# Redesigning a minibinder for methionyl-tRNA formyltransferase

The target was methionyl-tRNA formyltransferase from Actinomycetes.

Target sequence: MGLRVALVSFRADLFVSLQAGCRAAGHEIVLCAVGRSSRPGGRATAGIGAKVSDVVPVMPTGVDLLLPGDVDGLVNALRGYRVDVVVVCGFSWRVPTIALAAAGLGFINIHASLLPRYRGPAPVQWALRNGDPDIGLTAHWMDERIDTGNVIVQRGGIPLPEYVTFDGLWPMLGPEIERLVADALDRAASGSRGEPQDESQATYAGALEEAYSYIDWSRPARSVHNQVRTFYFGAGIAGPFAELDGRWVRVVRTRLEPGPGVRVQCADEPIWITEAEPAAPPR

Starting binder: MSFYYVLDSVDDDETLEEAYDILKAYFNGKITKKEAKEMLRERGISDEDIEYLMALFWSGFLYAILR

Folding the sequences together gives this model.
Amino acid sequence: MGLRVALVSFRADLFVSLQAGCRAAGHEIVLCAVGRSSRPGGRATAGIGAKVSDVVPVMPTGVDLLLPGDVDGLVNALRGYRVDVVVVCGFSWRVPTIALAAAGLGFINIHASLLPRYRGPAPVQWALRNGDPDIGLTAHWMDERIDTGNVIVQRGGIPLPEYVTFDGLWPMLGPEIERLVADALDRAASGSRGEPQDESQATYAGALEEAYSYIDWSRPARSVHNQVRTFYFGAGIAGPFAELDGRWVRVVRTRLEPGPGVRVQCADEPIWITEAEPAAPPR
Amino acid sequence: MSFYYVLDSVDDDETLEEAYDILKAYFNGKITKKEAKEMLRERGISDEDIEYLMALFWSGFLYAILR
């Protein structure tokens, strides 16, 4: 007998991938939810209307969409729908123990790294910054601590395009998310409690330091290229910035192979700026 | 640590929207990090939450939560 699954996300493409994983493993989707506020009991965010408009067309036939208002409402819904497990890929609430316990087996979170590497909000950006050849995905049990719960399953070795945006990433990862979710749900149905994370291997993927917004041409060309790739991922962050011929620019794209563009010598090899935009001088 | 984490020192939605605008100005190069931190502290936001908000903005999830 399959699990009764609730899906929580903020994007239509993520809901499609989560649904596909749940169906591939033969589990029943009984509820979907989108966070309407940044925190329990908060007012609706400015973007909720657009999110609902995007998500409603991809809801499974006959499955209710919940916009939880507070912890009590979430708990009541999980109990009322007899949810065995919640799969989370994008939710802003810290989920307290009473809500975690309202699902029979608990909450599974999807994180875009091989935990415990790159805990925190910016795993993909730090993977790009560090020049990692690929990324991974982790499904882990949630507890009240963030990104630290027991690992159920991981999928690594996922190559990234040379340039990818935040919005382009999630549909590109769809097949890997589907496989991860299917495997995670099957393991949960078999009674898996997952494996504790090795704290000695943990790293944190947090904010940029201010200096990282500026290009230092005395660094290796590959490092500068990775910096440009990191900002290209974007999500509303301007940069990286450089002064070229007395003018400030935002460097949008580079390449490491000779070709069209503005050639700049780095510590070891040249790099070519293939796209840039005017920028204000730094303050 | 996660994009689903609650900010303990940000207790109303107006303050969170103001923090977003301050961080947008900082990450677009219109104000310095020192200026952004001072403005955020003036609104009662703890240093721990300032660092986490910067990470949430940098990651794209603050935009995704609010917009």

Every structure and change in binding described here was computed, not measured.

## Candidate 1: W58M + S59M

With W58M + S59M, binding was predicted to be poorer. In the binder's third helix, W58 had rested against target A122, Q125, L208 and T230, its backbone hydrogen-bonded to Q125. M58 lost that bond and met target E210, S213, F231 and A238 as the pose shifted, although M59 kept its own backbone bond to Q125. A flexible chain may have been a poor substitute for the broad ring.

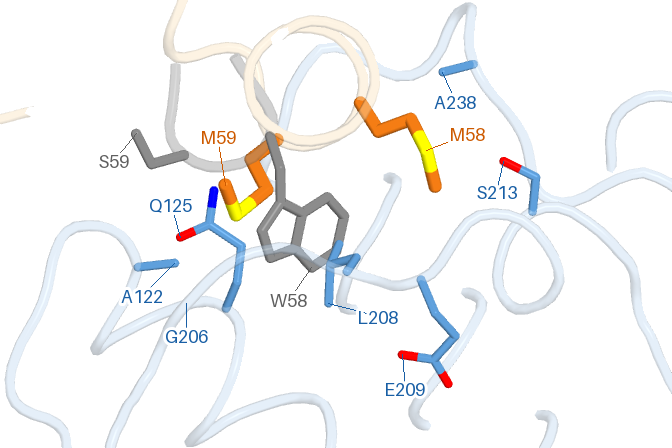
W58M + S59M near target A122, Q125 and L208, with old side chains gray, new ones orange and target residues blue. Each close-up shows one of several predicted models, with close polar atoms joined by dashes; only those that persist from model to model count as bonds in the text.

## Candidate 2: A55M + I65N

For A55M + I65N, modelled binding worsened. M55, in the third helix, reached only the target residues alanine already had: P121, G206 and A207. N65, in the fourth, added a hydrogen bond to target S92, but binder Y4, V6 and Y52 lost contacts, possibly outweighing it.

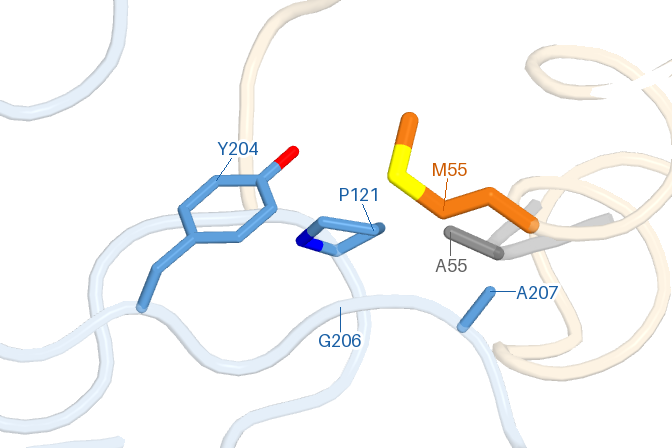
A55M beside target P121, G206 and A207.

## Candidate 3: F3L + S59V

The predicted outcome of F3L + S59V was a loss against the baseline. In the binder's opening loop, F3 had covered target G90 and F91, whereas L3 turned to R94 and I146. Binder positions 58 and 59 both lost their backbone bonds to target Q125, perhaps because branched valine sat awkwardly in the helix.

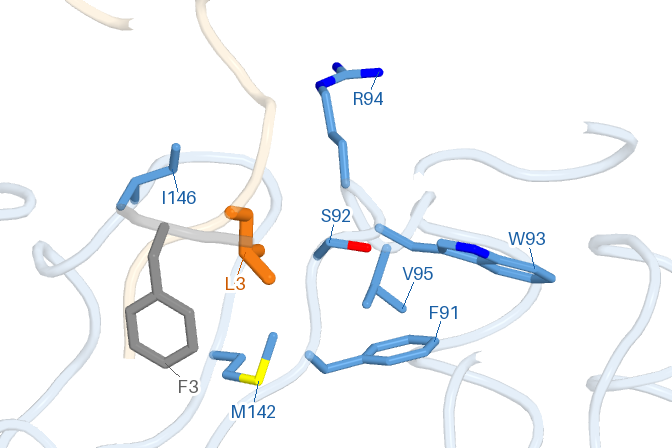
F3L near target F91, R94 and I146.

## Candidate 4: A55S + F61M

In computed binding, A55S + F61M was a large step backward. Polar S55 kept only target A207 of alanine's neighbors. In the fourth helix, F61 had lain against target F10 and F166, and M61 left them for P121. Losing that aromatic cluster plausibly contributed.

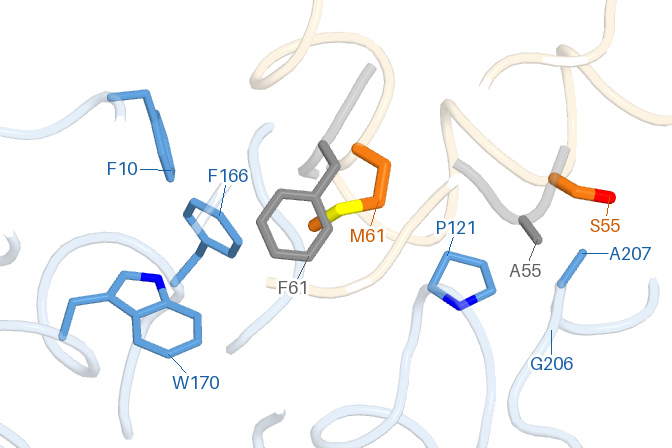
A55S + F61M with target F10, P121, F166 and A207.

## Candidate 5: D13N + A55G

D13N + A55G was expected to weaken binding. D13, in the first helix, had formed a salt bridge with target R39. Neutral N13 hydrogen-bonded to target S38 and the R43 backbone but could not replace the charge pairing. G55, lacking alanine's methyl, only grazed the target around P121 and A207.

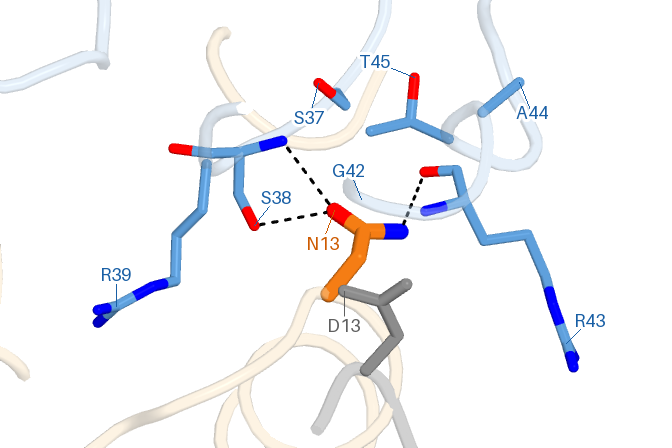
D13N near target S38, R39 and R43.

## Candidate 6: F27W + G29D

Once F27W + G29D was made, binding looked poorer in the prediction. W27, in the first helix, kept phenylalanine's contact with target I237 and added A238, while loop residue D29 gained a backbone bond to target R283. These gains did not explain the result, though binder I65 did lose contact with target S38 and S92.

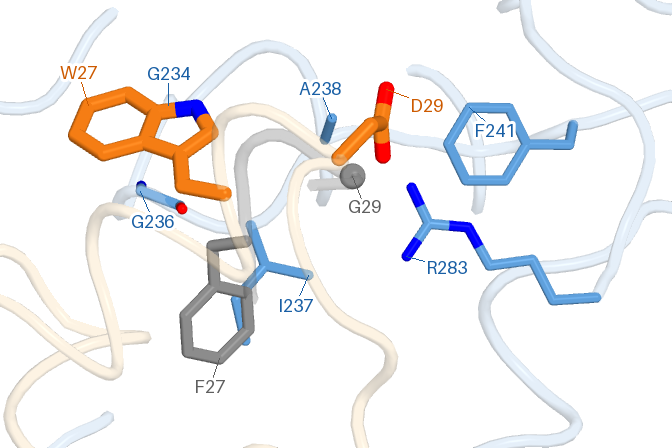
F27W + G29D near target I237, A238 and R283, with the old binder laid onto the new pose.

## Candidate 7: D13M + F27L

For D13M + F27L, predicted binding worsened sharply. The complex could not be modelled reliably, leaving the new contacts unknown. The replacements removed both the charge that paired with target R39 and the ring beside target I237, and either could have mattered.

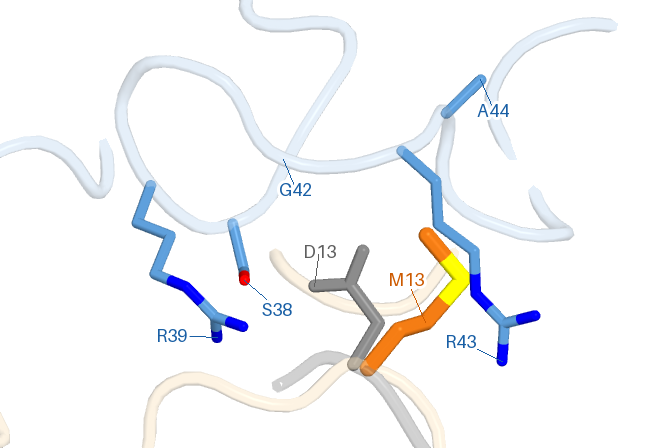
D13M near target R39 and R43, laid onto the earlier design's pose.

## Candidate 8: Y4K + K33F

Against the baseline, Y4K + K33F was a predicted gain. Loop residue Y4 had shared a backbone bond with target F91 and touched S92, W93, M142 and I146; K4 retained only I146. F33, in the second helix, lay against target E210 as lysine had. These contacts did not explain the gain, but binder M1 acquired a backbone bond to target N109, suggesting the opening loop had resettled. This became the baseline.

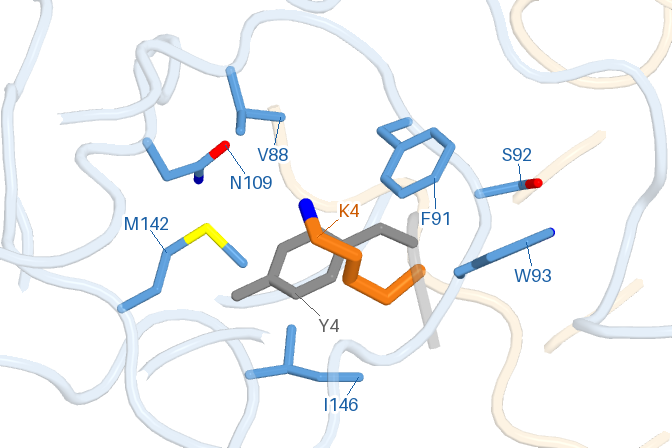
Y4K near target F91, W93 and I146.

## Candidate 9: K4Y + S59F

In modelled binding, K4Y + S59F fell far behind the baseline. No dependable pose emerged. Tyrosine at position 4 had been accommodated in the starting design, so suspicion fell on F59, a bulky ring where serine had nestled against target P121 and A122.

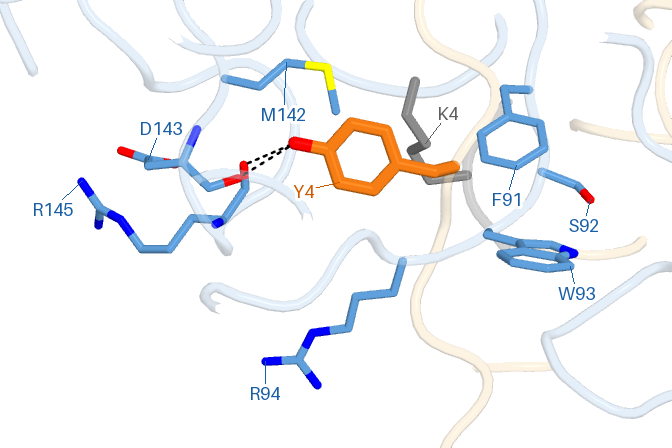
K4Y near target F91, W93 and M142.

## Candidate 10: E17Q + T32Q

E17Q + T32Q was expected to reduce binding. In the baseline, first-helix E17 formed a salt bridge with target R43, whereas Q17 had no lasting target contact. Loop residue Q32 touched target R283 just as threonine had, making the lost charge the likelier cause.

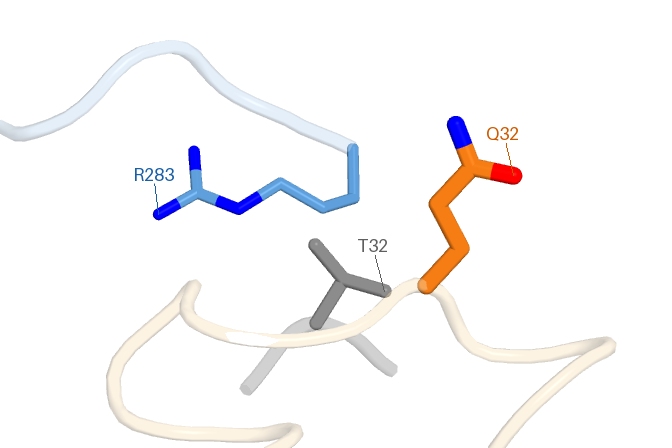
T32Q beside target R283.

## Candidate 11: K34E + F57Y

With K34E + F57Y, binding was predicted to be better. In the third helix, F57 had only brushed target A235, while Y57 settled against I237. Second-helix E34 put a negative charge near target E210, where lysine had been, which would normally be unfavorable. The I237 contact, or binder D11's new backbone bond to target R39, may have compensated. Both replacements entered the baseline.

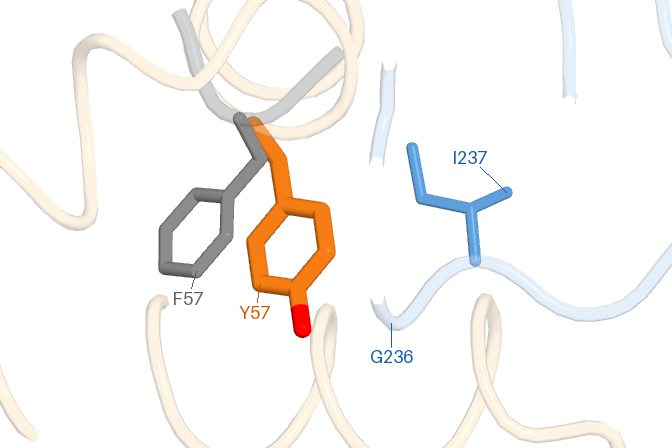
F57Y beside target G236 and I237.

## Candidate 12: E35Q + L56Y

For E35Q + L56Y, computed binding declined. Y56, in the third helix, made fuller contact with target P121 than leucine had. But second-helix E35 had formed a salt bridge with target R283, and Q35 made no steady contact. Neutralizing an acid again seemed costly.

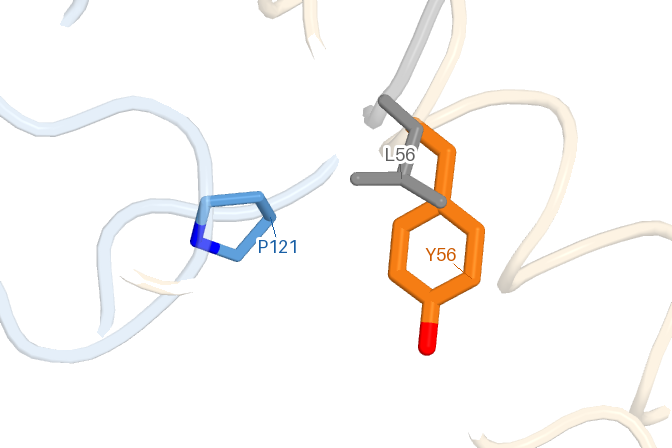
L56Y beside target P121.

## Candidate 13: W58M + S59P

The predicted outcome of W58M + S59P was a heavy loss. No trustworthy complex was obtained. Both original residues had made backbone bonds to target Q125. Methionine removed the large ring, and proline, which lacks a backbone NH, may have distorted the helix.

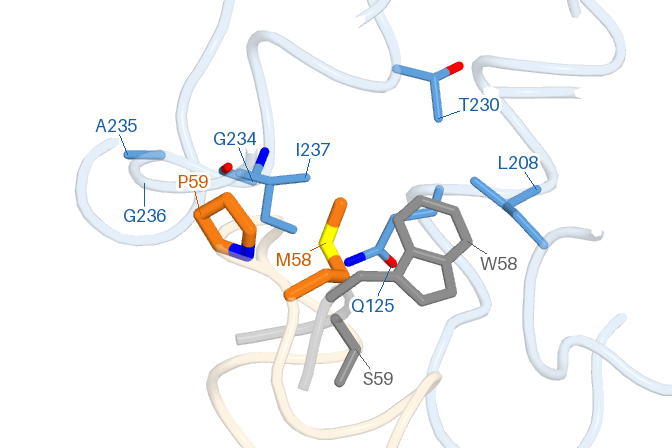
W58M + S59P near target Q125, L208 and T230, laid onto the earlier design's pose.

## Candidate 14: D13K + A55W

In predicted binding, D13K + A55W was a major step backward. Its pose remained uncertain. K13 would bring positive charge toward target R39 and R43, while W55 would probably crowd target G206 and A207, where alanine had fitted.

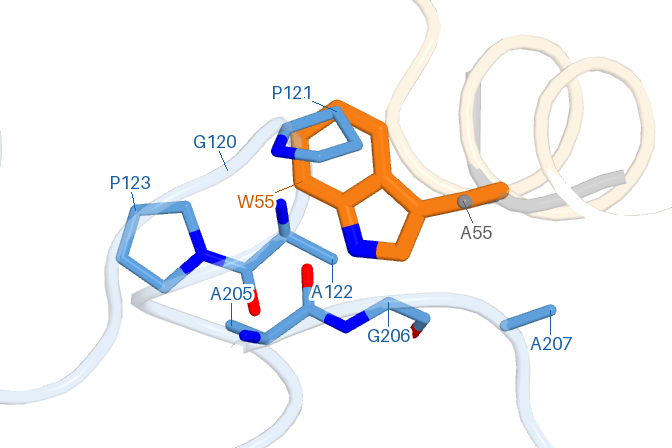
A55W near target P121, G206 and A207, laid onto the earlier design's pose.

## Candidate 15: W58F + F61W

W58F + F61W was expected to leave binding about the same. F58 preserved tryptophan's contacts, including the backbone bond to target Q125, and added F231. W61 kept target F166 and exchanged P121 for F10, G90 and W170, while binder M1 lost target F10 and L14. The rings may simply have redistributed the packing. The baseline stayed unchanged.

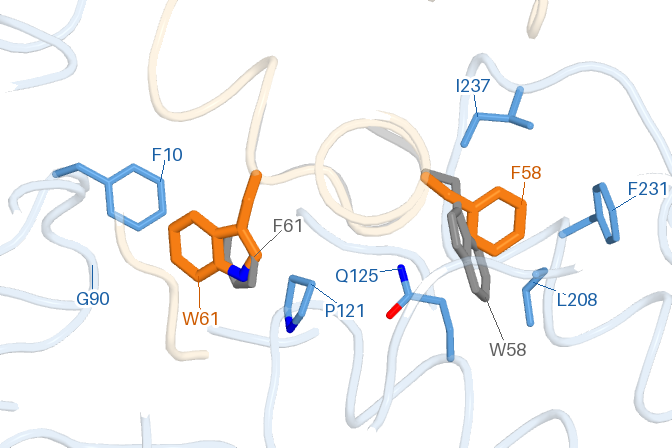
W58F + F61W with target F10, Q125, L208 and F231.

## Candidate 16: W58R + A64V

With W58R + A64V, binding was predicted to be much poorer. No reliable pose was found. R58 would introduce charge beside nonpolar target L208 and I237. V64 would add bulk in the fourth helix, where alanine had touched target F10 and made a backbone bond to K51.

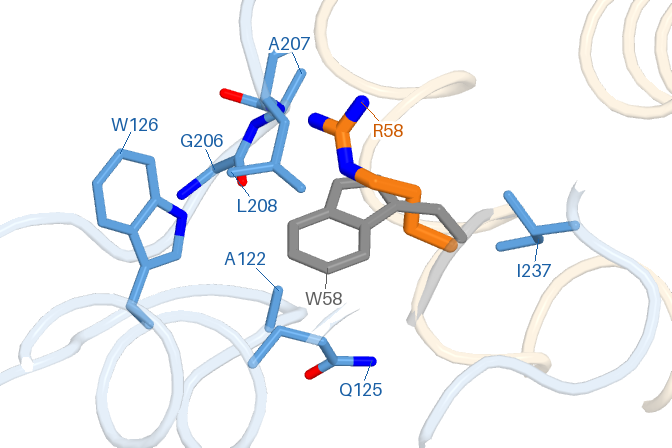
W58R near target Q125, L208 and I237, laid onto the earlier design's pose.

## What the target favors

The best design was candidate 11, carrying Y4K + K33F + K34E + F57Y. Its interface was confidently modelled, and its predicted binding was far better than the starting design's.

Final binder: MSFKYVLDSVDDDETLEEAYDILKAYFNGKITFEEAKEMLRERGISDEDIEYLMALYWSGFLYAILR

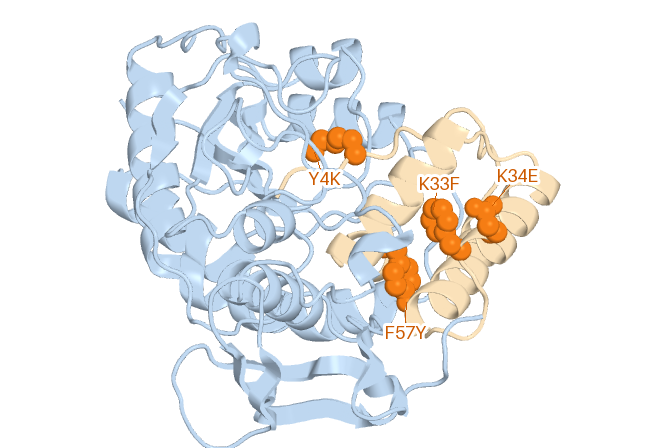
The final complex, target pale blue and binder pale orange, with side chains that differ from the start as orange spheres.

Replacements always came in pairs, so individual preferences remain inferences. The predictions favored aromatic rings at binder position 58, against target Q125, L208 and T230, and at 61, against target F166. Binder F27 and Y57 covered target I237. Small residues suited binder positions 55 and 59, with alanine against target G206 and A207, and serine beside P121 and A122.

Acidic side chains were favored opposite arginines: binder D13 with target R39, E35 with R283 and, in one baseline, E17 with R43. In the final model, the binder's opening loop also contributed, with S2 hydrogen-bonding to target N109, H111 and D147, and K4 to the F91 backbone. At the other end, binder residues 64 to 66 made backbone bonds to target A46, G47 and K51.

The predictions argued against removing those acidic charges, giving up the rings at binder 58 or 61, or departing from alanine at 55 and serine at 59, even when the replacement offered new contacts.